Biochemist: What is the target, and what do we start from?

Structural biologist: It is a UspA domain-containing protein from Halobacteria. The site is a largely acidic surface of helices, with neighbouring loops and a strand. All the structures and binding effects here come from prediction, with no laboratory measurement behind them.

Biochemist: The target sequence is: MPRALVAIEDTDRDRDVLQRARTFAIGADIDLVVVALATPDEYEEVERTLDEIGRAEHTSYDEDAILEGLFGDVDDLAHEVLGDAVDYELRPVVADTSNQATSIVDIAQNTDCDHVFLAGVRRSPTKKAIFGDRAQQVILEFEGYVTVSMGR

The starting binder, 74 residues long, is: SDEDEEEIRRLKRRLEELFKEFKELMEELKKAGDGDDEIKKEIRKVLREIFRTQKRLKRAIRRRRERKREEENQ

This is the structural model for those sequences.
């Protein structure tokens, strides 16, 4: 049974798309892959903050602590929305914004997903990527179904 | 835009308040000793909010930069 992927970047904006993916997964009786997205700059800032704290406390932090700092909000959201209703796995992705769509498509392929859920960005009709660069790239590259949430 | 600048200022102020709260809780923990699980729990909550706010601030700055670049190209 194929799975579905839901990409989460902003826990306030992307709650709605996660809830939609939950509804779909329940109806289809499938599991979800939750992809949590951040950039290397964001990773480095968490790392720097933990290094400063570690120096003051005579303690060191590993990559697991950095990832928890970076993605803890997404982990909390996934547990809140999915934890009792849908089995899921969480995949952290640290990549530049220009490479995130490729990461989404690769993970979807490697986890046997035939459907990707993600948020789009409303842009002027005169722009090249009117649904946002990331959503448009996923639509063009992913061989399967794509649901783009455009917000209300 | 004015909305972008207001959001960024709000996030910077929030982050400053969170670091101040974190330092105060660390001082309280030193006074209470290592066994106070309630203070440790509160420190963990504040730290979670620091990282969330840092991430939001970087993303807000990136959105402002993207809008400015798009305006220059239109």

Round one makes the change K58L, in the binder's second helix. What happens?

Structural biologist: Computed binding goes up, and this becomes the reference, the best design so far. Lys58 lies against the target's Asp41, Glu42 and Glu45, forming a salt bridge with Glu45. Leucine gives up that bridge and the Asp41 contact but still rests on both glutamates. Their nonpolar stems may suit it better than a flexible lysine.

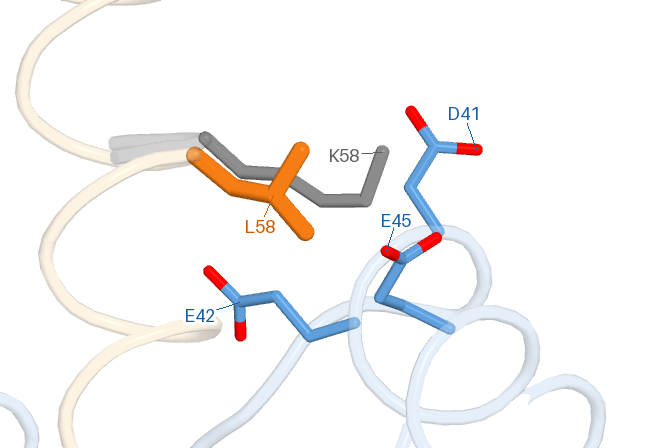
K58L beside the target's Asp41, Glu42 and Glu45, with the old side chain gray, the new one orange and target residues blue. In every panel, a dashed line is a polar contact in that particular model; the discussion ignores those that don't recur across predictions.

Biochemist: What does F22P do, in the first helix?

Structural biologist: It sends computed binding down. Phe22 covers the target's Ile53, whereas proline makes no lasting contact and probably strains the helix. The binder's Lys55 gains packing against the target's Leu70, but the reference stays.

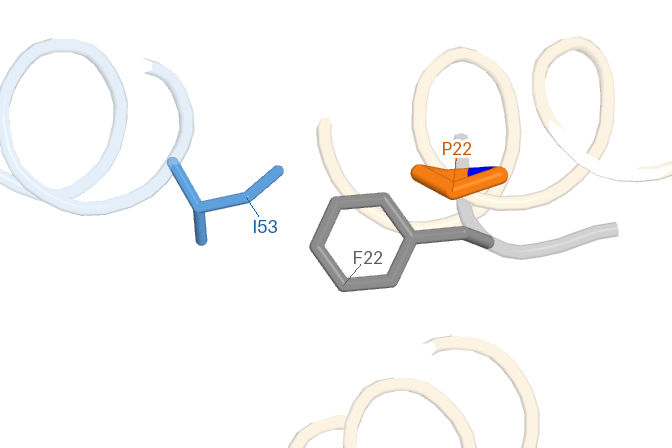
F22P with the target's Ile53.

Biochemist: Round three combines F22Y, Q54S and R62L.

Structural biologist: Computed binding goes down sharply, with no reliable pose to inspect. In the reference, Phe22 meets the target's Ile53, Gln54 lies on its Glu45 and hydrogen-bonds to its Thr49, and Arg62 pairs with its Glu42. Serine is shorter and leucine uncharged, so polar links may be lost, but no single change can be blamed.

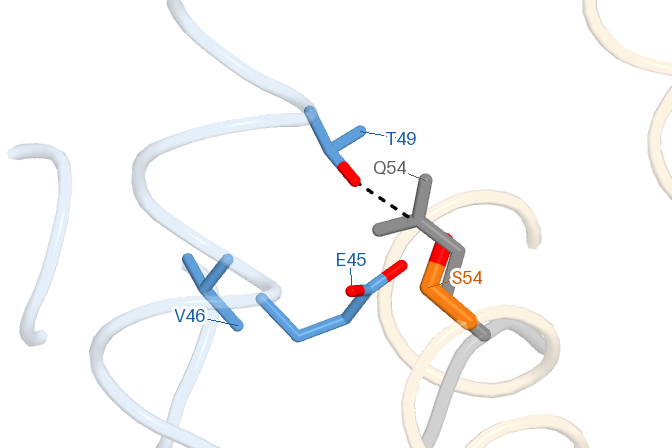
Q54S with the target's Glu45, Val46 and Thr49.

Biochemist: How about F19Q, R59K and E70R together?

Structural biologist: Down goes computed binding, so none is kept. Gln19 loses the phenylalanine's contact with the target's Thr49. Lys59 pairs with the target's Glu9 and Glu42, but lacks arginine's hydrogen bonds to the backbone of Glu9 and Leu37. Glu70 only grazes the target's Arg123 and Lys127, and Arg70 brings a like charge near Arg123. Any of these could contribute.

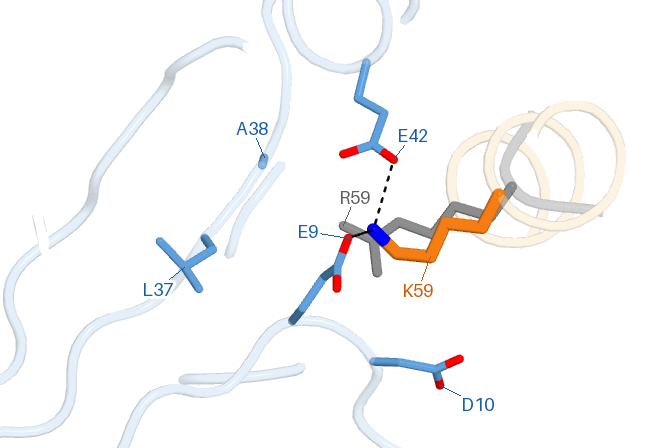
R59K with the target's Glu9, Leu37 and Glu42.

Biochemist: And F51L, midway along the second helix?

Structural biologist: Computed binding goes down a long way. Leucine touches the same target residues as phenylalanine: Val46, Thr49, Leu50 and Gly69. Around it, though, the binder's Arg48 loses its packing on the target's Gly72 and its bridge to Asp76, and the binder's Lys55 leaves the target's Glu42. New packing by the binder's Leu47 and Lys55 does not compensate. The larger ring probably fills this patch and seats the helix better.

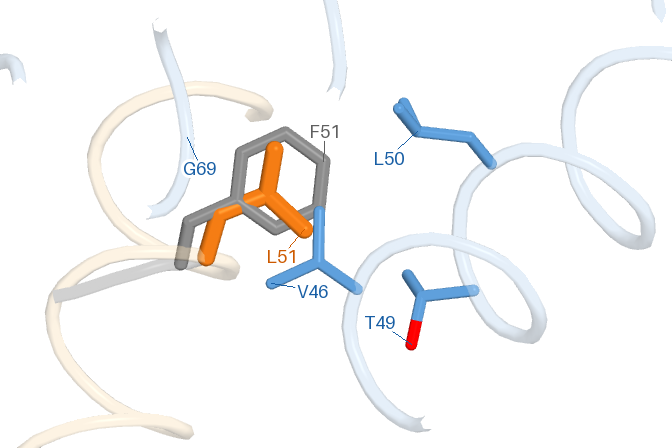
F51L with the target's Val46, Thr49, Leu50 and Gly69.

Biochemist: Round six reverses a charge with R48E.

Structural biologist: Computed binding holds about level, and the reference stands. Arg48 lies on the target's Gly72, hydrogen-bonds to its backbone and pairs with Asp76. Glu48 has no stable partner, and the binder adopts another pose, so this does not show that glutamate suits the original arrangement.

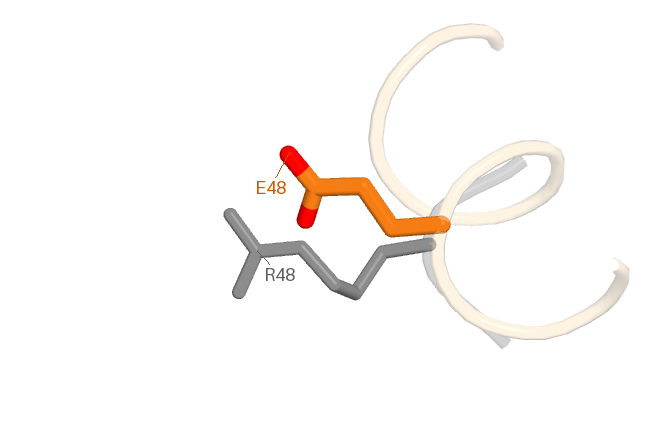
R48E, with the old binder laid onto the new pose and no target residue near enough to draw.

Biochemist: What comes of R52V, L58P and R59E?

Structural biologist: Computed binding is essentially unchanged, and they are not carried forward. Arg52's faint touch on the target's Asp73 disappears, as do Leu58's packing on its Glu42 and Glu45 and Arg59's links to its Glu9, Leu37 and Glu42. The binder sits differently, and these losses do not explain why it fares as well.

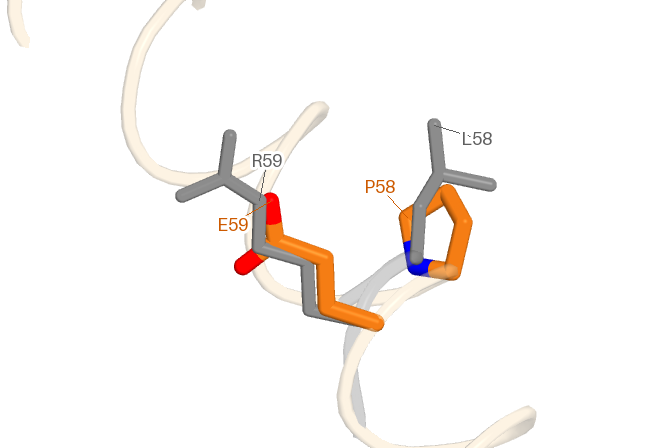
R59E and L58P, with the old binder laid onto the new pose and no target residue near enough to draw.

Biochemist: Round eight is R56Q, also in the second helix.

Structural biologist: Computed binding goes up, making this the new reference. Arg56 forms a salt bridge with the target's Asp12, which glutamine only brushes, while the binder's Lys55 gains packing on the target's Leu70. Removing a charge from a crowded basic stretch may help the helix settle, though the contacts alone do not establish that.

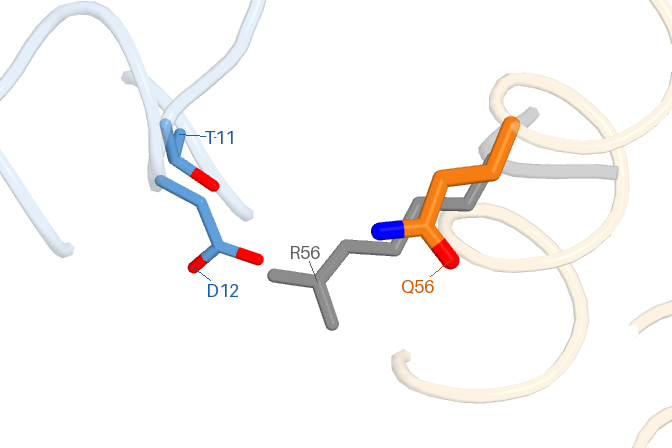
R56Q with the target's Thr11 and Asp12.

Biochemist: Further along that helix, what about R62P?

Structural biologist: With that change computed binding goes down, and arginine stays. Its salt bridge to the target's Glu42 vanishes, and proline finds no replacement. Proline also lacks the backbone NH that a helix uses for hydrogen bonding, so both charge and shape may matter.

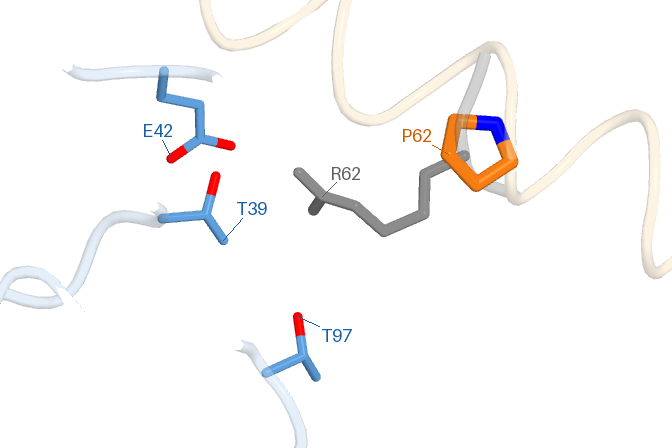
R62P with the target's Thr39, Glu42 and Thr97.

Biochemist: Round ten brings F22L, R48Y and R59Q.

Structural biologist: Computed binding goes down, so the reference is retained. Leu22 keeps the contact with the target's Ile53 and adds its Ala56. However, Tyr48 and Gln59 hold nothing steadily, where the arginines grip the target around Gly72 and Asp76 and around Glu9 and Glu42. The pose shifts, plausibly through losing those charged anchors, though the changes are not separated.

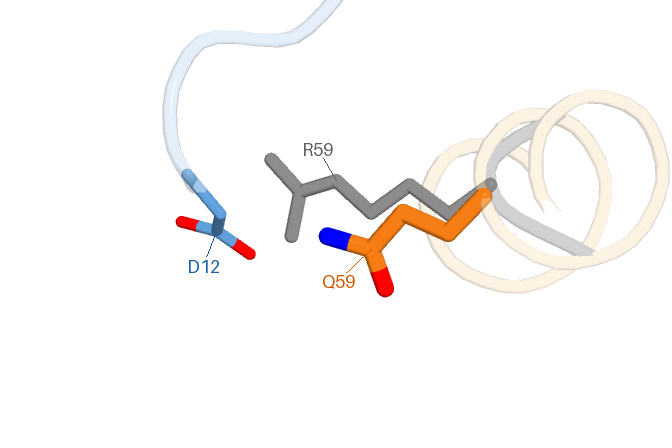
R59Q with the target's Asp12, the old binder laid onto the new pose.

Biochemist: And F22Y, K23Y and M26R, all in the first helix?

Structural biologist: Computed binding goes up, and all three enter the reference. Tyr22 covers the target's Ile53 as phenylalanine does. Arg26 keeps methionine's packing on the target's Glu57 and adds a salt bridge to it. Position 23 has no regular target contact before or after. The bridge is an appealing explanation, but the gain belongs to the set. Evidently tyrosine at 22, also present in round three, can be accommodated.

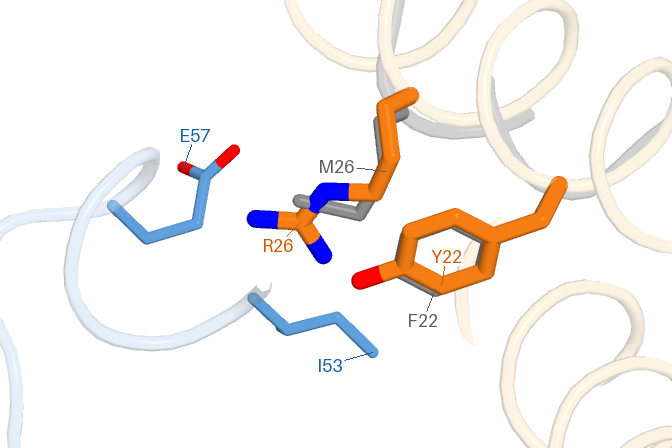
F22Y and M26R with the target's Ile53 and Glu57.

Biochemist: Round twelve tries D2P, R52K and E66K.

Structural biologist: Computed binding goes down steeply, and the set is dropped. Position 2 makes no consistent target contact either way. Lys52 retains arginine's bridge to the target's Asp12 but loses its packing on Asp73, and the binder's Arg62 comes off the target's Thr97. Glu66 has no steady partner, while Lys66 puts positive charge near the target's Arg123, which may repel it.

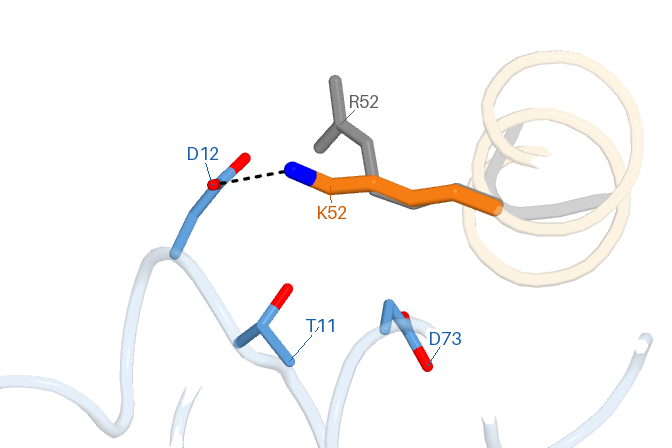
R52K with the target's Thr11, Asp12 and Asp73.

Biochemist: What does E66K do alone?

Structural biologist: Again computed binding goes far down, this time without a trustworthy pose. So this change is enough for a large loss, although Glu66 makes no steady target contact. Repulsion from the target's Arg123, suggested by the previous round, is a reasonable inference. The reference keeps glutamate.

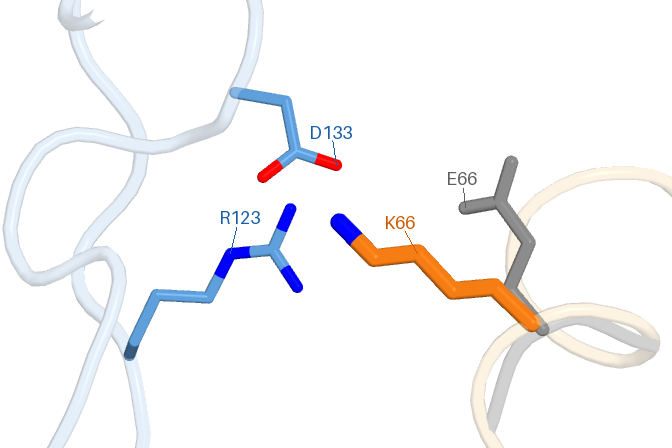
E66K with the target's Arg123 and Asp133, the variant laid onto the earlier design's pose.

Biochemist: How do L29Y, R48A and R52K fare?

Structural biologist: They take computed binding down and are set aside. Neither residue at position 29 engages the target consistently. Ala48 loses the links to the target's Gly72 and Asp76, and Lys52 those to its Asp12 and Asp73. The binder docks differently, perhaps because neighbouring anchors are disturbed together.

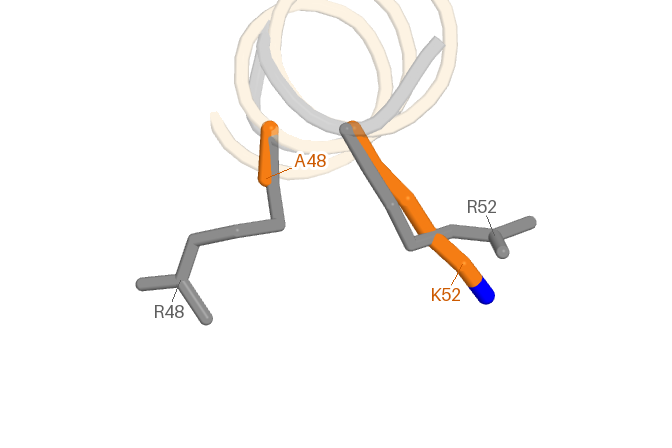
R48A and R52K, with the old binder laid onto the new pose and no target residue near enough to draw.

Biochemist: Round fifteen has Y22H, R26F and L47M.

Structural biologist: Computed binding goes down here, leaving the reference in place. His22 still meets the target's Ile53, and Met47 packs against that residue, which Leu47 hardly reaches. Phe26 lies on the target's Ala56 and Glu57 but cannot form arginine's salt bridge. The binder's Arg48 also loses its hydrogen bond to the target's Gly72. The added packing seems not to repay the polar losses, though each change's share is unknown.

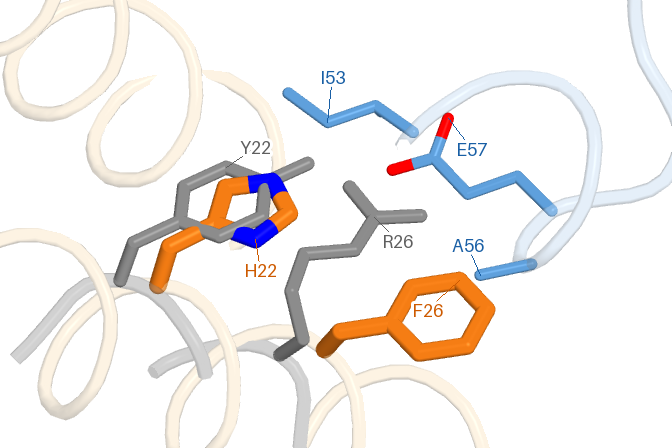
Y22H and R26F with the target's Ile53, Ala56 and Glu57.

Biochemist: What about F51P?

Structural biologist: It drives computed binding far down, and no dependable pose emerges. Proline removes the ring that covers the target's Val46, Thr49, Leu50 and Gly69, and probably bends the helix too. As with leucine, a smaller side chain appears to serve this patch poorly, and Phe51 remains.

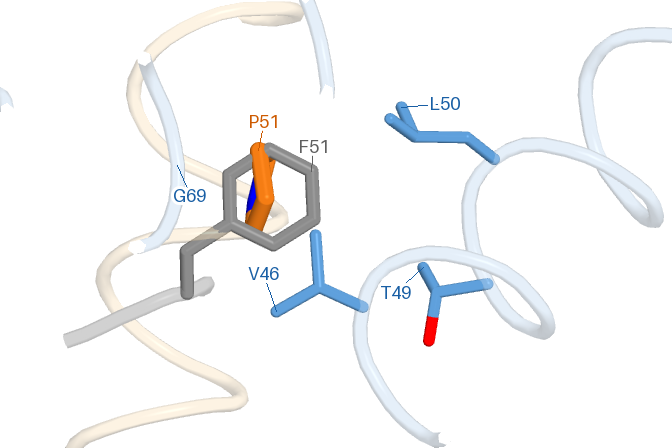
F51P with the target's Val46, Thr49, Leu50 and Gly69.

Biochemist: And R48A by itself?

Structural biologist: Computed binding goes down, so it is not adopted. Alanine keeps none of arginine's contacts with the target's Gly72 and Asp76, and the pose changes. Every replacement at 48 comes with a different pose, suggesting that arginine helps fix the orientation. The contacts do not explain why glutamate holds level while alanine falls.

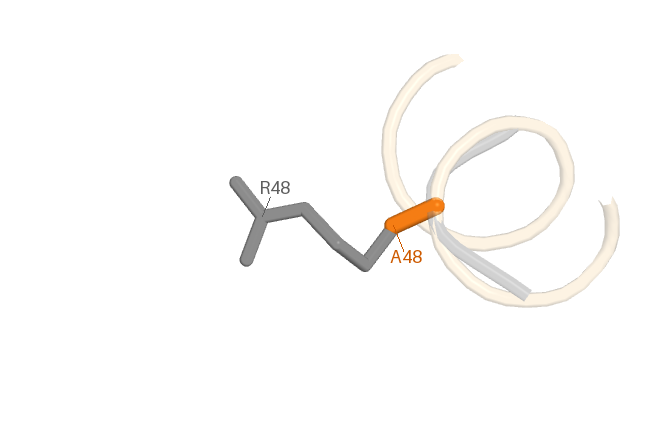
R48A, with the old binder laid onto the new pose and no target residue near enough to draw.

Biochemist: Which design is best overall?

Structural biologist: The one from round eleven, carrying F22Y, K23Y, M26R, R56Q and K58L. Its computed binding is far above the start's, and its interface is predicted with confidence.

Its sequence is: SDEDEEEIRRLKRRLEELFKEYYELREELKKAGDGDDEIKKEIRKVLREIFRTQKQLLRAIRRRRERKREEENQ

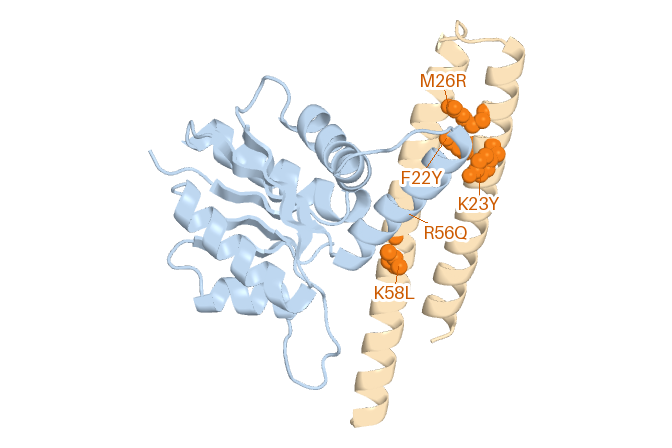
The whole final complex, with the target pale blue, the binder pale orange and side chains that differ from the start as orange spheres.

Biochemist: So what does this target want from a binder?

Structural biologist: The predictions favor a nonpolar centre surrounded by well-placed charges. The binder's Phe51 supplies a large ring for the target's Val46, Thr49, Leu50 and Gly69. Its Phe19 and an aromatic at 22 extend that cover over the target's Thr49 and Ile53, while its Gln54 hydrogen-bonds to Thr49.

Around that centre, the favored design sets Arg48 against the target's Gly72 and Asp76, Arg52 and Lys55 near its Asp12 and Asp73, Arg59 and Arg62 at its Glu9 and Glu42, and Arg26 at its Glu57. Support for several of these comes only from grouped changes or persistent contacts.

Even on this acidic surface, more positive charge is not always better: the predictions prefer leucine at binder position 58 and glutamine at 56, despite the lost salt bridges. They also favor keeping the binder's Glu66, and less certainly its Glu70, acidic near the target's Arg123. They argue against lysine at 66, a smaller side chain at 51, alanine at 48, and proline at helical contact positions 22, 51 and 62.